Biochemist: The target is the phosphocarrier protein HPr from Eubacteriales.

Target sequence: MISRTVTVNNNYGLHARPATFFIQKANSYKSSIWVDKDERRVNAKSLLGVLSLGIEKGMEITLIADGEDESVALDGLAALIETGFNE

Starting antibody Fv: VH: QVQLVESGPEMRKPGESLKISCKTSGYTFKNIHIAWVRQLPGKGLQWMGIIYPGESPARYHPSVQGHVTMSTDSSLTTAYLQWSSLKASDTGIYYCARLNTGPEKSNVLDSWGQGTLVTVSS VL: DIQLTQSPDSLAVSLGERATINCKSSQSLFYSPLNKNYLAWYQHKSGQPPKLLFFWASIRASGVSDRFSGSGSGTDFTLTIDNLQAEDVALYYCQHYYLSPNNFGQGTKLEIK

Predicted structure:
């Protein structure tokens, strides 16, 4: 299990289309993946879970992955967030 | 600046227990990932596993699964490697190292302890 | 598990010459979405802990001499040491961090000829 803290910098945060791209990317990995915000942890592969965190621009979140591909999973998801979900 | 200071050399007999430590400083312990790497006599470096502080279990290399236990104590900012029953084949040098998971995008062992010599003989 | 095989197991090179160490992976370490190779190199001198030399195959770690270079992609990687110095006598290891477990290669011993 490994984790990485990232700052969400896109205008919409993890809502609507960005949230859909995020959970689609998360589901492409074999690892179990979570998003932690303010001591609340949700399944990163669940759209409703991710939306429930209310993640907006400027917020800091922690990505957590556990599995054989945990390294590429965290790197891929962190890059998606850092690039503003491909824009 | 991250520093990792390991416990001193240990001498034991086969069948005895042992717990060695890796005290960390210069980083927030709850965000630090510790790998254990060993070098057995006449062998190269072997990745043994990784632990993340908290309630999550360690991930072990299959060759040491069930033989060693990795743990942490956040109040002491310390990671541990322990055996309930040592074998002579456990003789070697044991390193702790930080896995860098920061924004610089490396997942590599960039800070190392000085190593703990463990000698197991009759 | 991904296995790493280094070649040669040992080599002796004259001072001022070039040393070349190869690392071959049983699977590709290239992650195309990020254009990254999940390979690192380490130097291990007697009596010292291992030292990180390169990550992402070719990115030099802080404090590593420009005489060292890392190259390669996919399954084949190379560590090159130009203008060999006496202080370069060490064991050298590749390691992958693509999948768990994060295995090391068997190591290459570098000596002065």
């Amino acid at each position: 299990m490994i984790s990485r803290t990232v700052t969400v910098n896109n205008n919409y945060g993890l809502h609507a289309r960005p949230a859909t791209f995020f959970i689609q990317k998360a589901n492409s990995y074999k690892s179990s993946i979570w998003v932690d915000k303010d001591e609340r942890r949700v399944n990163a592969k669940s759209l409703l879970g991710v939306l429930s965190l209310g993640i907006e621009k400027g917020m800091e979140i922690t990505l957590i992955a556990d599995g054989e591909d945990e390294s590429v999973a965290l790197d891929g998801l962190a890059a998606l967030i850092e690039t503003g979900f491909n824009e | 600046q991250v520093q990792l200071v390991e416990s001193g050399p240990e001498m034991r007999k086969p069948g005895e227990s042992l717990k060695i430590s890796c005290k960390t400083s210069g980083y927030t312990f709850k965000n630090i990932h510790i790998a254990w790497v060993r070098q057995l006599p006449g062998k190269g470096l072997q990745w043994m596993g990784i632990i993340y502080p908290g309630e999550s279990p360690a991930r072990y290399h299959p060759s040491v699964q069930g033989h060693v236990t990795m743990s942490t104590d956040s109040s002491l900012t310390t990671a541990y490697l322990q055996w309930s029953s040592l074998k002579a084949s456990d003789t070697g040098i044991y390193y702790c190292a930080r896995l860098n998971t920061g924004p610089e995008k490396s997942n590599v062992l960039d800070s190392w302890g000085q190593g703990t010599l463990v000698t197991v003989s009759s | 598990d991904i296995q790493l095989t280094q070649s040669p197991d040992s080599l002796a090179v004259s001072l001022g010459e070039r040393a070349t160490i190869n690392c071959k992976s049983s699977q590709s370490l290239f992650y195309s979405p990020l254009n990254k190779n999940y390979l690192a190199w380490y130097q291990h001198k007697s009596g010292q802990p291992p030292k990180l030399l390169f990550f992402w195959a070719s990115i030099r770690a802080s404090g590593v001499s420009d005489r060292f270079s890392g190259s390669g992609s996919g399954t084949d990687f190379t560590l090159t040491i130009d203008n060999l110095q006496a202080e370069d006598v060490a064991l050298y290891y590749c390691q992958h961090y693509y999948l768990s477990p994060n295995n090391f290669g068997q190591g290459t011993k570098l000596e002065i000829k």

All structures here are computed rather than measured, as is every verdict on whether an edit helps, harms or preserves binding.

Biochemist: Numbering each chain sequentially, what does light-chain Y31S in CDR-L1 do?

Structural biologist: It is predicted to weaken binding greatly. The tyrosine hydrogen-bonds to target Y29 and rests against target V72. Serine keeps a hydroxyl but holds neither contact, probably because it cannot reach that far.

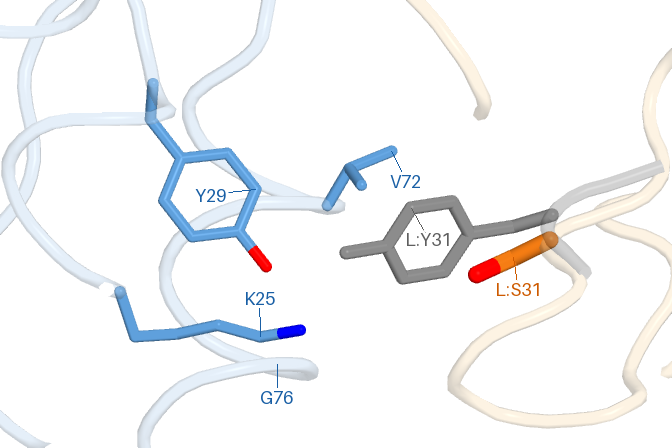
Light-chain Y31S near target Y29 and V72, with the old side chain gray, the new one orange and target residues blue. Only one of the repeated predictions is pictured each time, with dashes for its possible hydrogen bonds; the discussion ignores those that don't recur across predictions.

Biochemist: What about heavy-chain T101Q, in CDR-H3?

Structural biologist: That is expected to reduce affinity. The threonine hydrogen-bonds to the backbone of target S3, and its own backbone bonds to target R4. Glutamine loses these links, and heavy-chain Y52 slips off target M1. A compact side chain seems to fit better beside this strand.

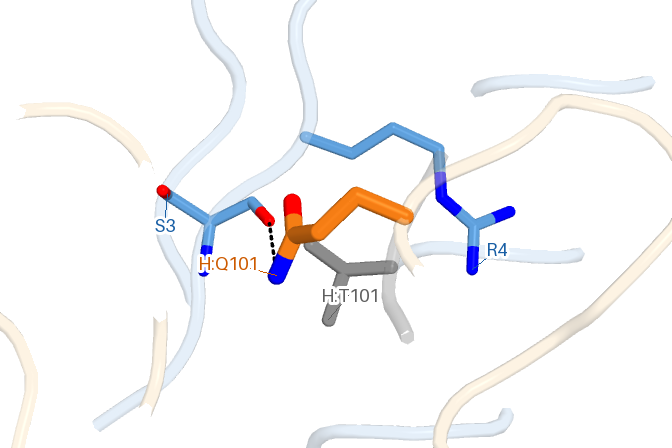
Heavy-chain T101Q with target S3 and R4.

Biochemist: And heavy-chain Y52N/P103K?

Structural biologist: The pair is predicted to boost binding and becomes the parent. In CDR-H2, asparagine keeps the tyrosine's hydrogen bond to target S3 but gives up its packing on target M1 and S3. In CDR-H3, lysine lies against target R4 and E82, where proline had no lasting contact. Heavy-chain E55 also gains packing on target M1 and a salt bridge to target R41, while heavy-chain T101 loses its bond to the target S3 backbone. Neither edit can be credited alone.

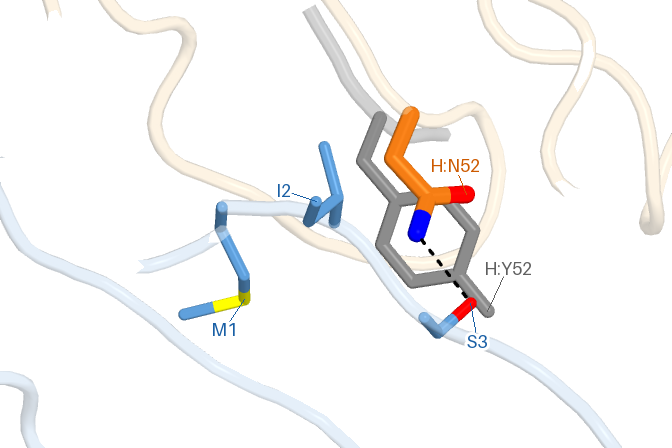
Heavy-chain Y52N with target M1, I2 and S3.

Biochemist: How does heavy-chain K103R with light-chain Y31D fare?

Structural biologist: This variant is expected to be a weaker binder. Arginine forms a salt bridge with target E82 but leaves target R4. Aspartate loses the bond to target Y29 and only grazes target V72. Losing the tyrosine may outweigh the new bridge, though the effects aren't separated.

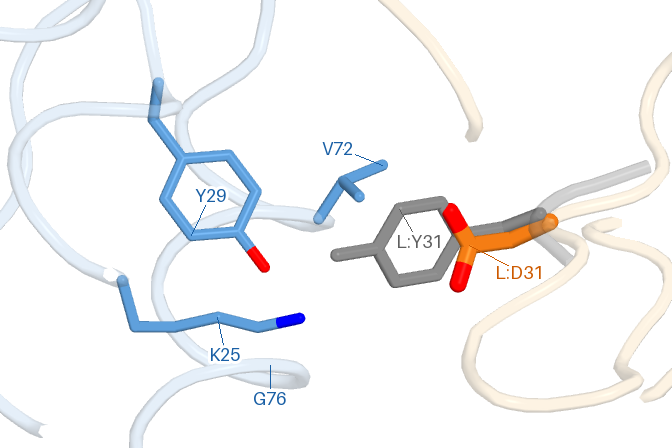
Light-chain Y31D with target K25, Y29, V72 and G76.

Biochemist: What comes of heavy-chain N52F/G102S?

Structural biologist: Together they are predicted to diminish binding. Phenylalanine touches target S3 but cannot hydrogen-bond to it as tyrosine and asparagine do, a plausible cost. Serine loses glycine's faint contact with target R4. Heavy-chain T101 regains its bonds to target S3 and R4, but heavy-chain N107 comes away from target S71.

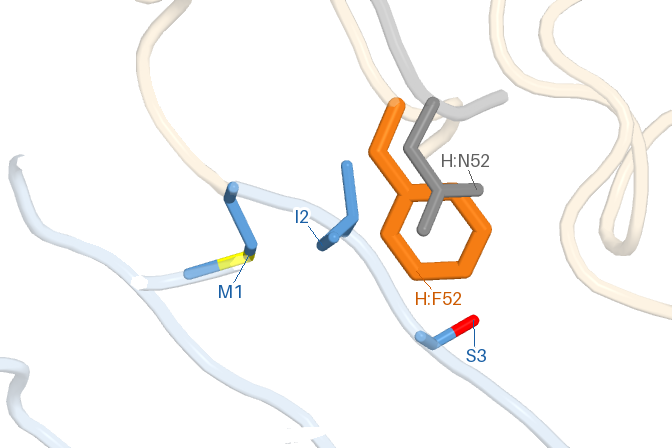
Heavy-chain N52F with target M1, I2 and S3.

Biochemist: Next is heavy-chain S56T, in CDR-H2.

Structural biologist: Predicted binding is essentially unchanged, so the parent stays. Serine has no stable contact in this parent, and threonine merely brushes target M1, apparently too lightly to matter.

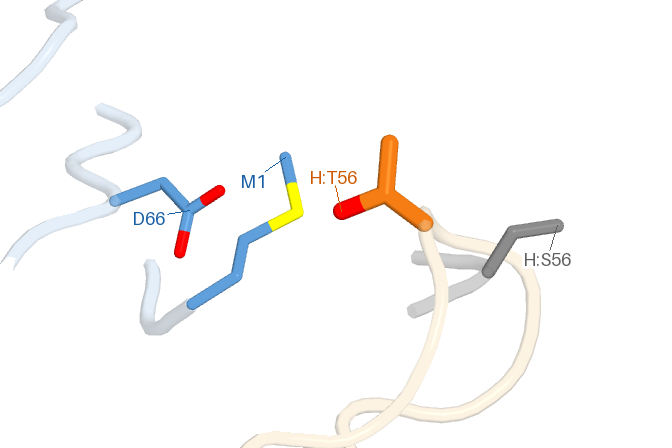
Heavy-chain S56T with target M1 and D66.

Biochemist: What happens with heavy-chain R59Y and light-chain Y31L?

Structural biologist: They are expected to reduce affinity sharply. The CDR-H2 arginine forms salt bridges with target D66 and E70 and lies against target G67; uncharged tyrosine keeps none of this. Leucine packs against target V72 and D75 but cannot bond to target Y29. Heavy-chain S56 gains a bond to the target M1 backbone, yet heavy-chain H33 loses its bond to target S3, and heavy-chain E55 leaves target M1 and R41. Either edit could be responsible.

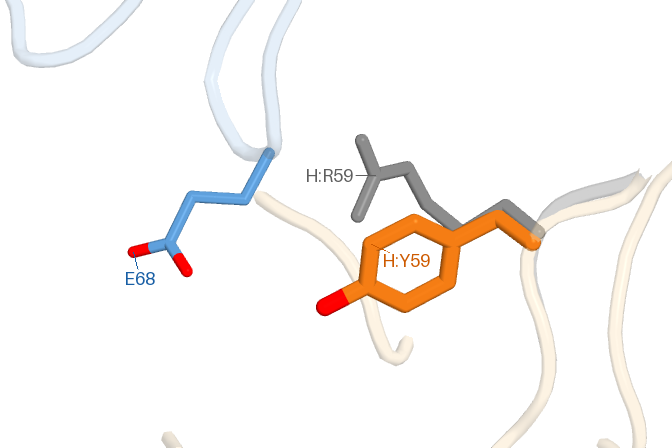
Heavy-chain R59Y near target E68, with the old binder laid onto the new pose.

Biochemist: And heavy-chain T101L with light-chain S100D?

Structural biologist: A far weaker binder is expected, and the complex cannot be placed reliably. In the parent, the threonine lightly touches target S3 and R4, while the CDR-L3 serine sits against target E68, bonded backbone to backbone. Aspartate might repel that glutamate and leucine might crowd the strand, but both ideas are conjecture.

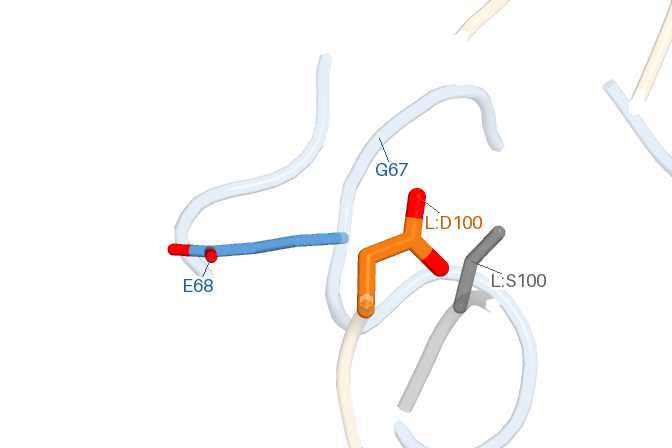
Light-chain S100D with target G67 and E68.

Biochemist: How about light-chain Y38R, in CDR-L1?

Structural biologist: It is predicted to weaken binding severely, leaving no dependable structure. The tyrosine covers target V72 and D75 on a helix and hydrogen-bonds to D75. Arginine could in principle pair with that aspartate, so the result suggests the ring's shape matters more than opposite charge.

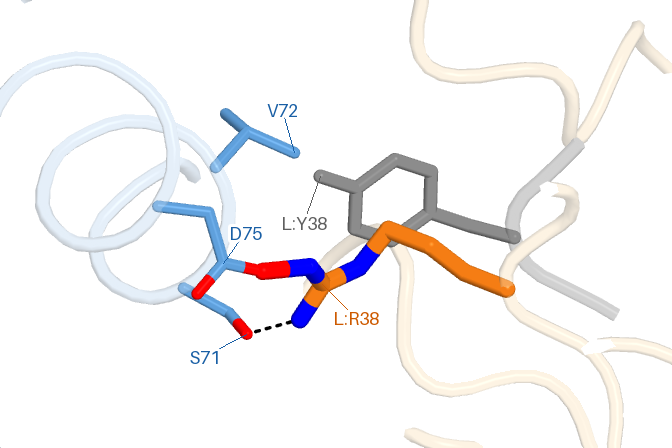
Light-chain Y38R with target S71, V72 and D75.

Biochemist: What does heavy-chain R59K do alongside light-chain Y38E?

Structural biologist: The combination is predicted to diminish binding drastically, with the binding geometry uncertain. Lysine keeps the charge but may not span target D66 and E70 as arginine does. Glutamate removes the ring and would bring a negative charge toward target D75. That alone might suffice, so lysine's effect remains unknown.

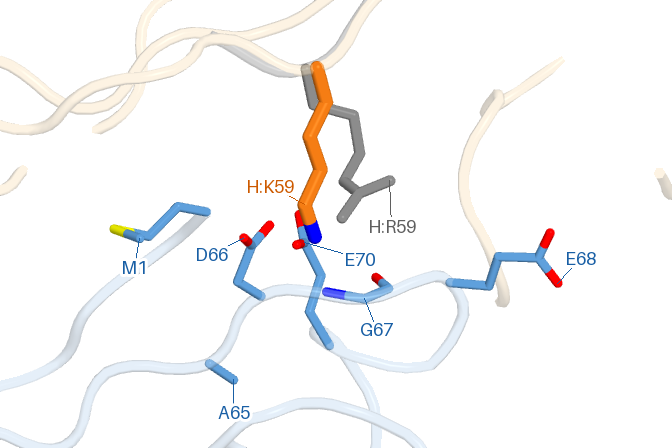
Heavy-chain R59K near target D66, G67 and E70, with the variant laid onto the earlier design's pose.

Biochemist: And light-chain S32E, in CDR-L1?

Structural biologist: Affinity is expected to stay about level, and the parent is kept. Neither residue engages the target, which probably explains why the added charge is tolerated.

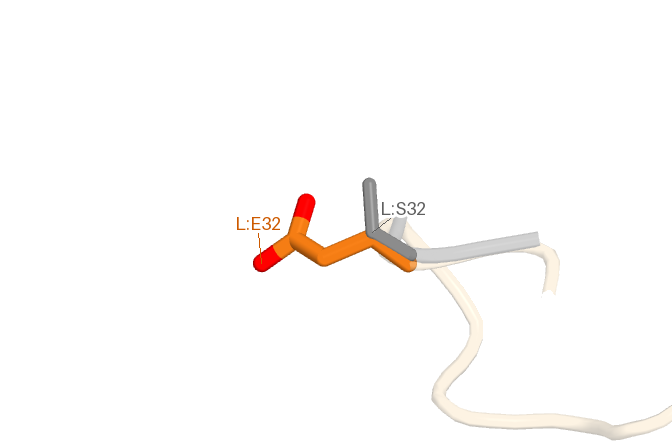
Light-chain S32E, with no target residue close enough to draw.

Biochemist: What of light-chain N102R, in CDR-L3?

Structural biologist: It is predicted to strengthen binding and is carried forward. Asparagine makes no persistent contact, whereas arginine hydrogen-bonds to target S71, presumably thanks to its length. The light-chain Y97 backbone now bonds to target S71 too, and heavy-chain T101 recovers its bond to the target S3 backbone. Positive charge may also suit this acidic region, though no salt bridge appears.

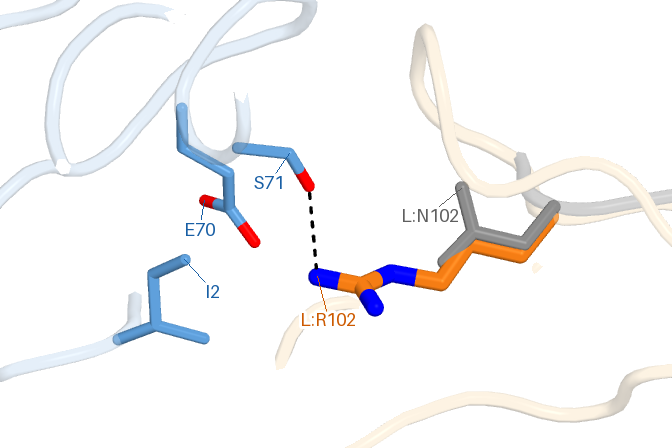
Light-chain N102R with target I2, E70 and S71.

Biochemist: How does heavy-chain S56T behave on this parent?

Structural biologist: It is predicted to leave binding much as it was, and isn't adopted. Neither serine nor threonine holds on to the target, so the extra methyl group seems to have nothing to do.

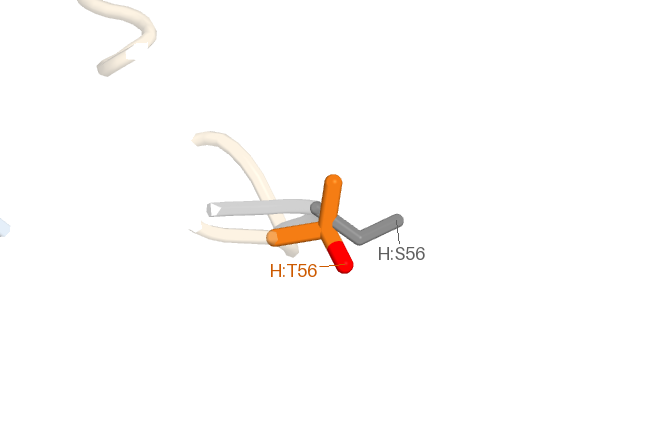
Heavy-chain S56T, with no target residue near enough to show.

Biochemist: Then light-chain Y97W/L99S, both in CDR-L3?

Structural biologist: This step is expected to give a weaker binder. Tryptophan preserves the backbone bond to target S71. Serine gives up leucine's packing against target D69 and only skims target E68, which light-chain S100 also stops packing against. A looser fit on that loop is a likely cause, although the larger ring may contribute.

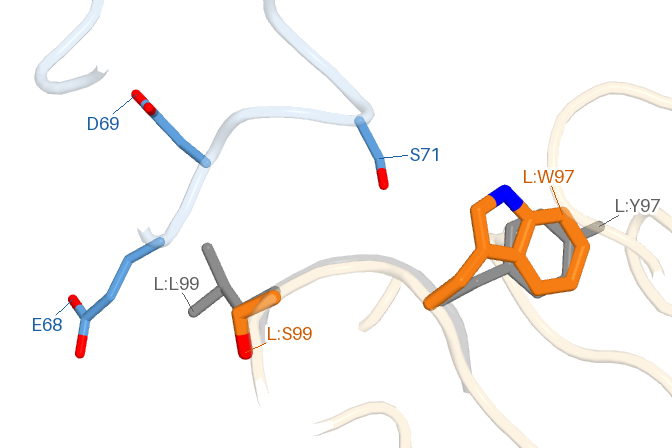
Light-chain Y97W/L99S with target E68, D69 and S71.

Biochemist: What about heavy-chain K103R with light-chain Y38V?

Structural biologist: They are expected to reduce affinity greatly, and no trustworthy arrangement emerges. In the parent, the lysine touches target E82, and the tyrosine lies across target S71, V72 and D75, bonding to D75. Valine has neither that reach nor a hydroxyl. It is the likelier cause, since the earlier K103R variant still had a defined interface.

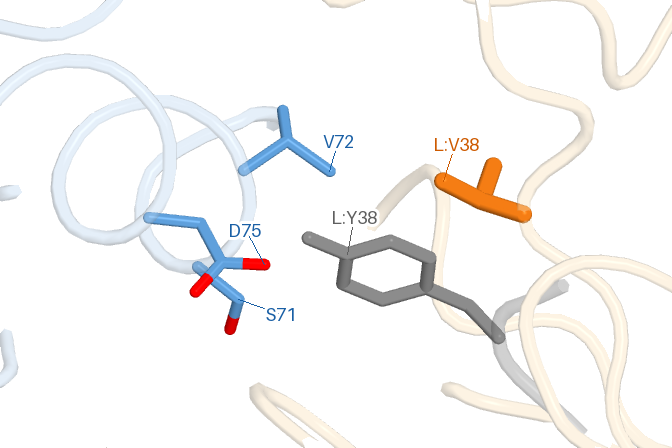
Light-chain Y38V with target S71, V72 and D75.

Biochemist: And heavy-chain N100D/K103S, in CDR-H3?

Structural biologist: The pair is expected to enhance affinity and becomes the parent. Neither asparagine nor aspartate has a lasting target contact, and serine drops lysine's contact with target E82. The contacts don't explain the gain, and neither edit is tested alone.

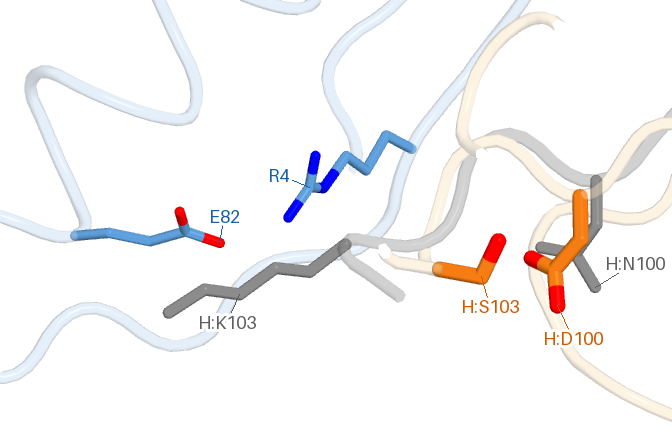
Heavy-chain N100D/K103S with target R4 and E82.

Biochemist: Which design comes out best overall?

Structural biologist: That one, which differs from the start by heavy-chain Y52N/N100D/P103S and light-chain N102R. It is expected to be a much stronger binder than the starting antibody, and its interface is modelled with confidence.

Final sequence: VH: QVQLVESGPEMRKPGESLKISCKTSGYTFKNIHIAWVRQLPGKGLQWMGIINPGESPARYHPSVQGHVTMSTDSSLTTAYLQWSSLKASDTGIYYCARLDTGSEKSNVLDSWGQGTLVTVSS VL: DIQLTQSPDSLAVSLGERATINCKSSQSLFYSPLNKNYLAWYQHKSGQPPKLLFFWASIRASGVSDRFSGSGSGTDFTLTIDNLQAEDVALYYCQHYYLSPRNFGQGTKLEIK

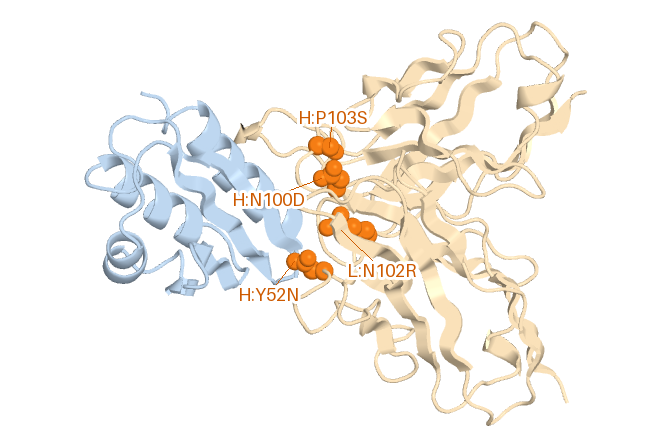
The final complex, with the target pale blue, the binder pale orange and side chains that differ from the start as orange spheres.

Biochemist: So what does this target want from a binder?

Structural biologist: On the target's helix, the predictions favor tyrosines at light-chain 31 and 38, whose rings cover target V72 while their hydroxyls can reach target Y29 and D75. Light-chain R102 adds a long hydrogen-bond donor for target S71, and heavy-chain N107 bonds to target S71 and D75. Around the acidic loop, they favor keeping heavy-chain R59 for target D66 and E70, light-chain L99 against target D69, and light-chain S100 beside target E68, though these were only changed in pairs.

Along the target's first strand, they favor polar side chains that can bond to target S3: heavy-chain H33, N52 and a compact T101. Heavy-chain K30 and E55 supply complementary charges for target E60 and R41, while heavy-chain 103 needs no direct contact. The modest swaps at heavy-chain 56 and light-chain 32 make little difference.

The predictions argue against replacing either light-chain tyrosine, even with an apparently complementary charge, and against enlarging heavy-chain 101. More tentatively, they discourage losing the hydrogen-bonding group at heavy-chain 52 or placing acidic side chains against target E68 and D75.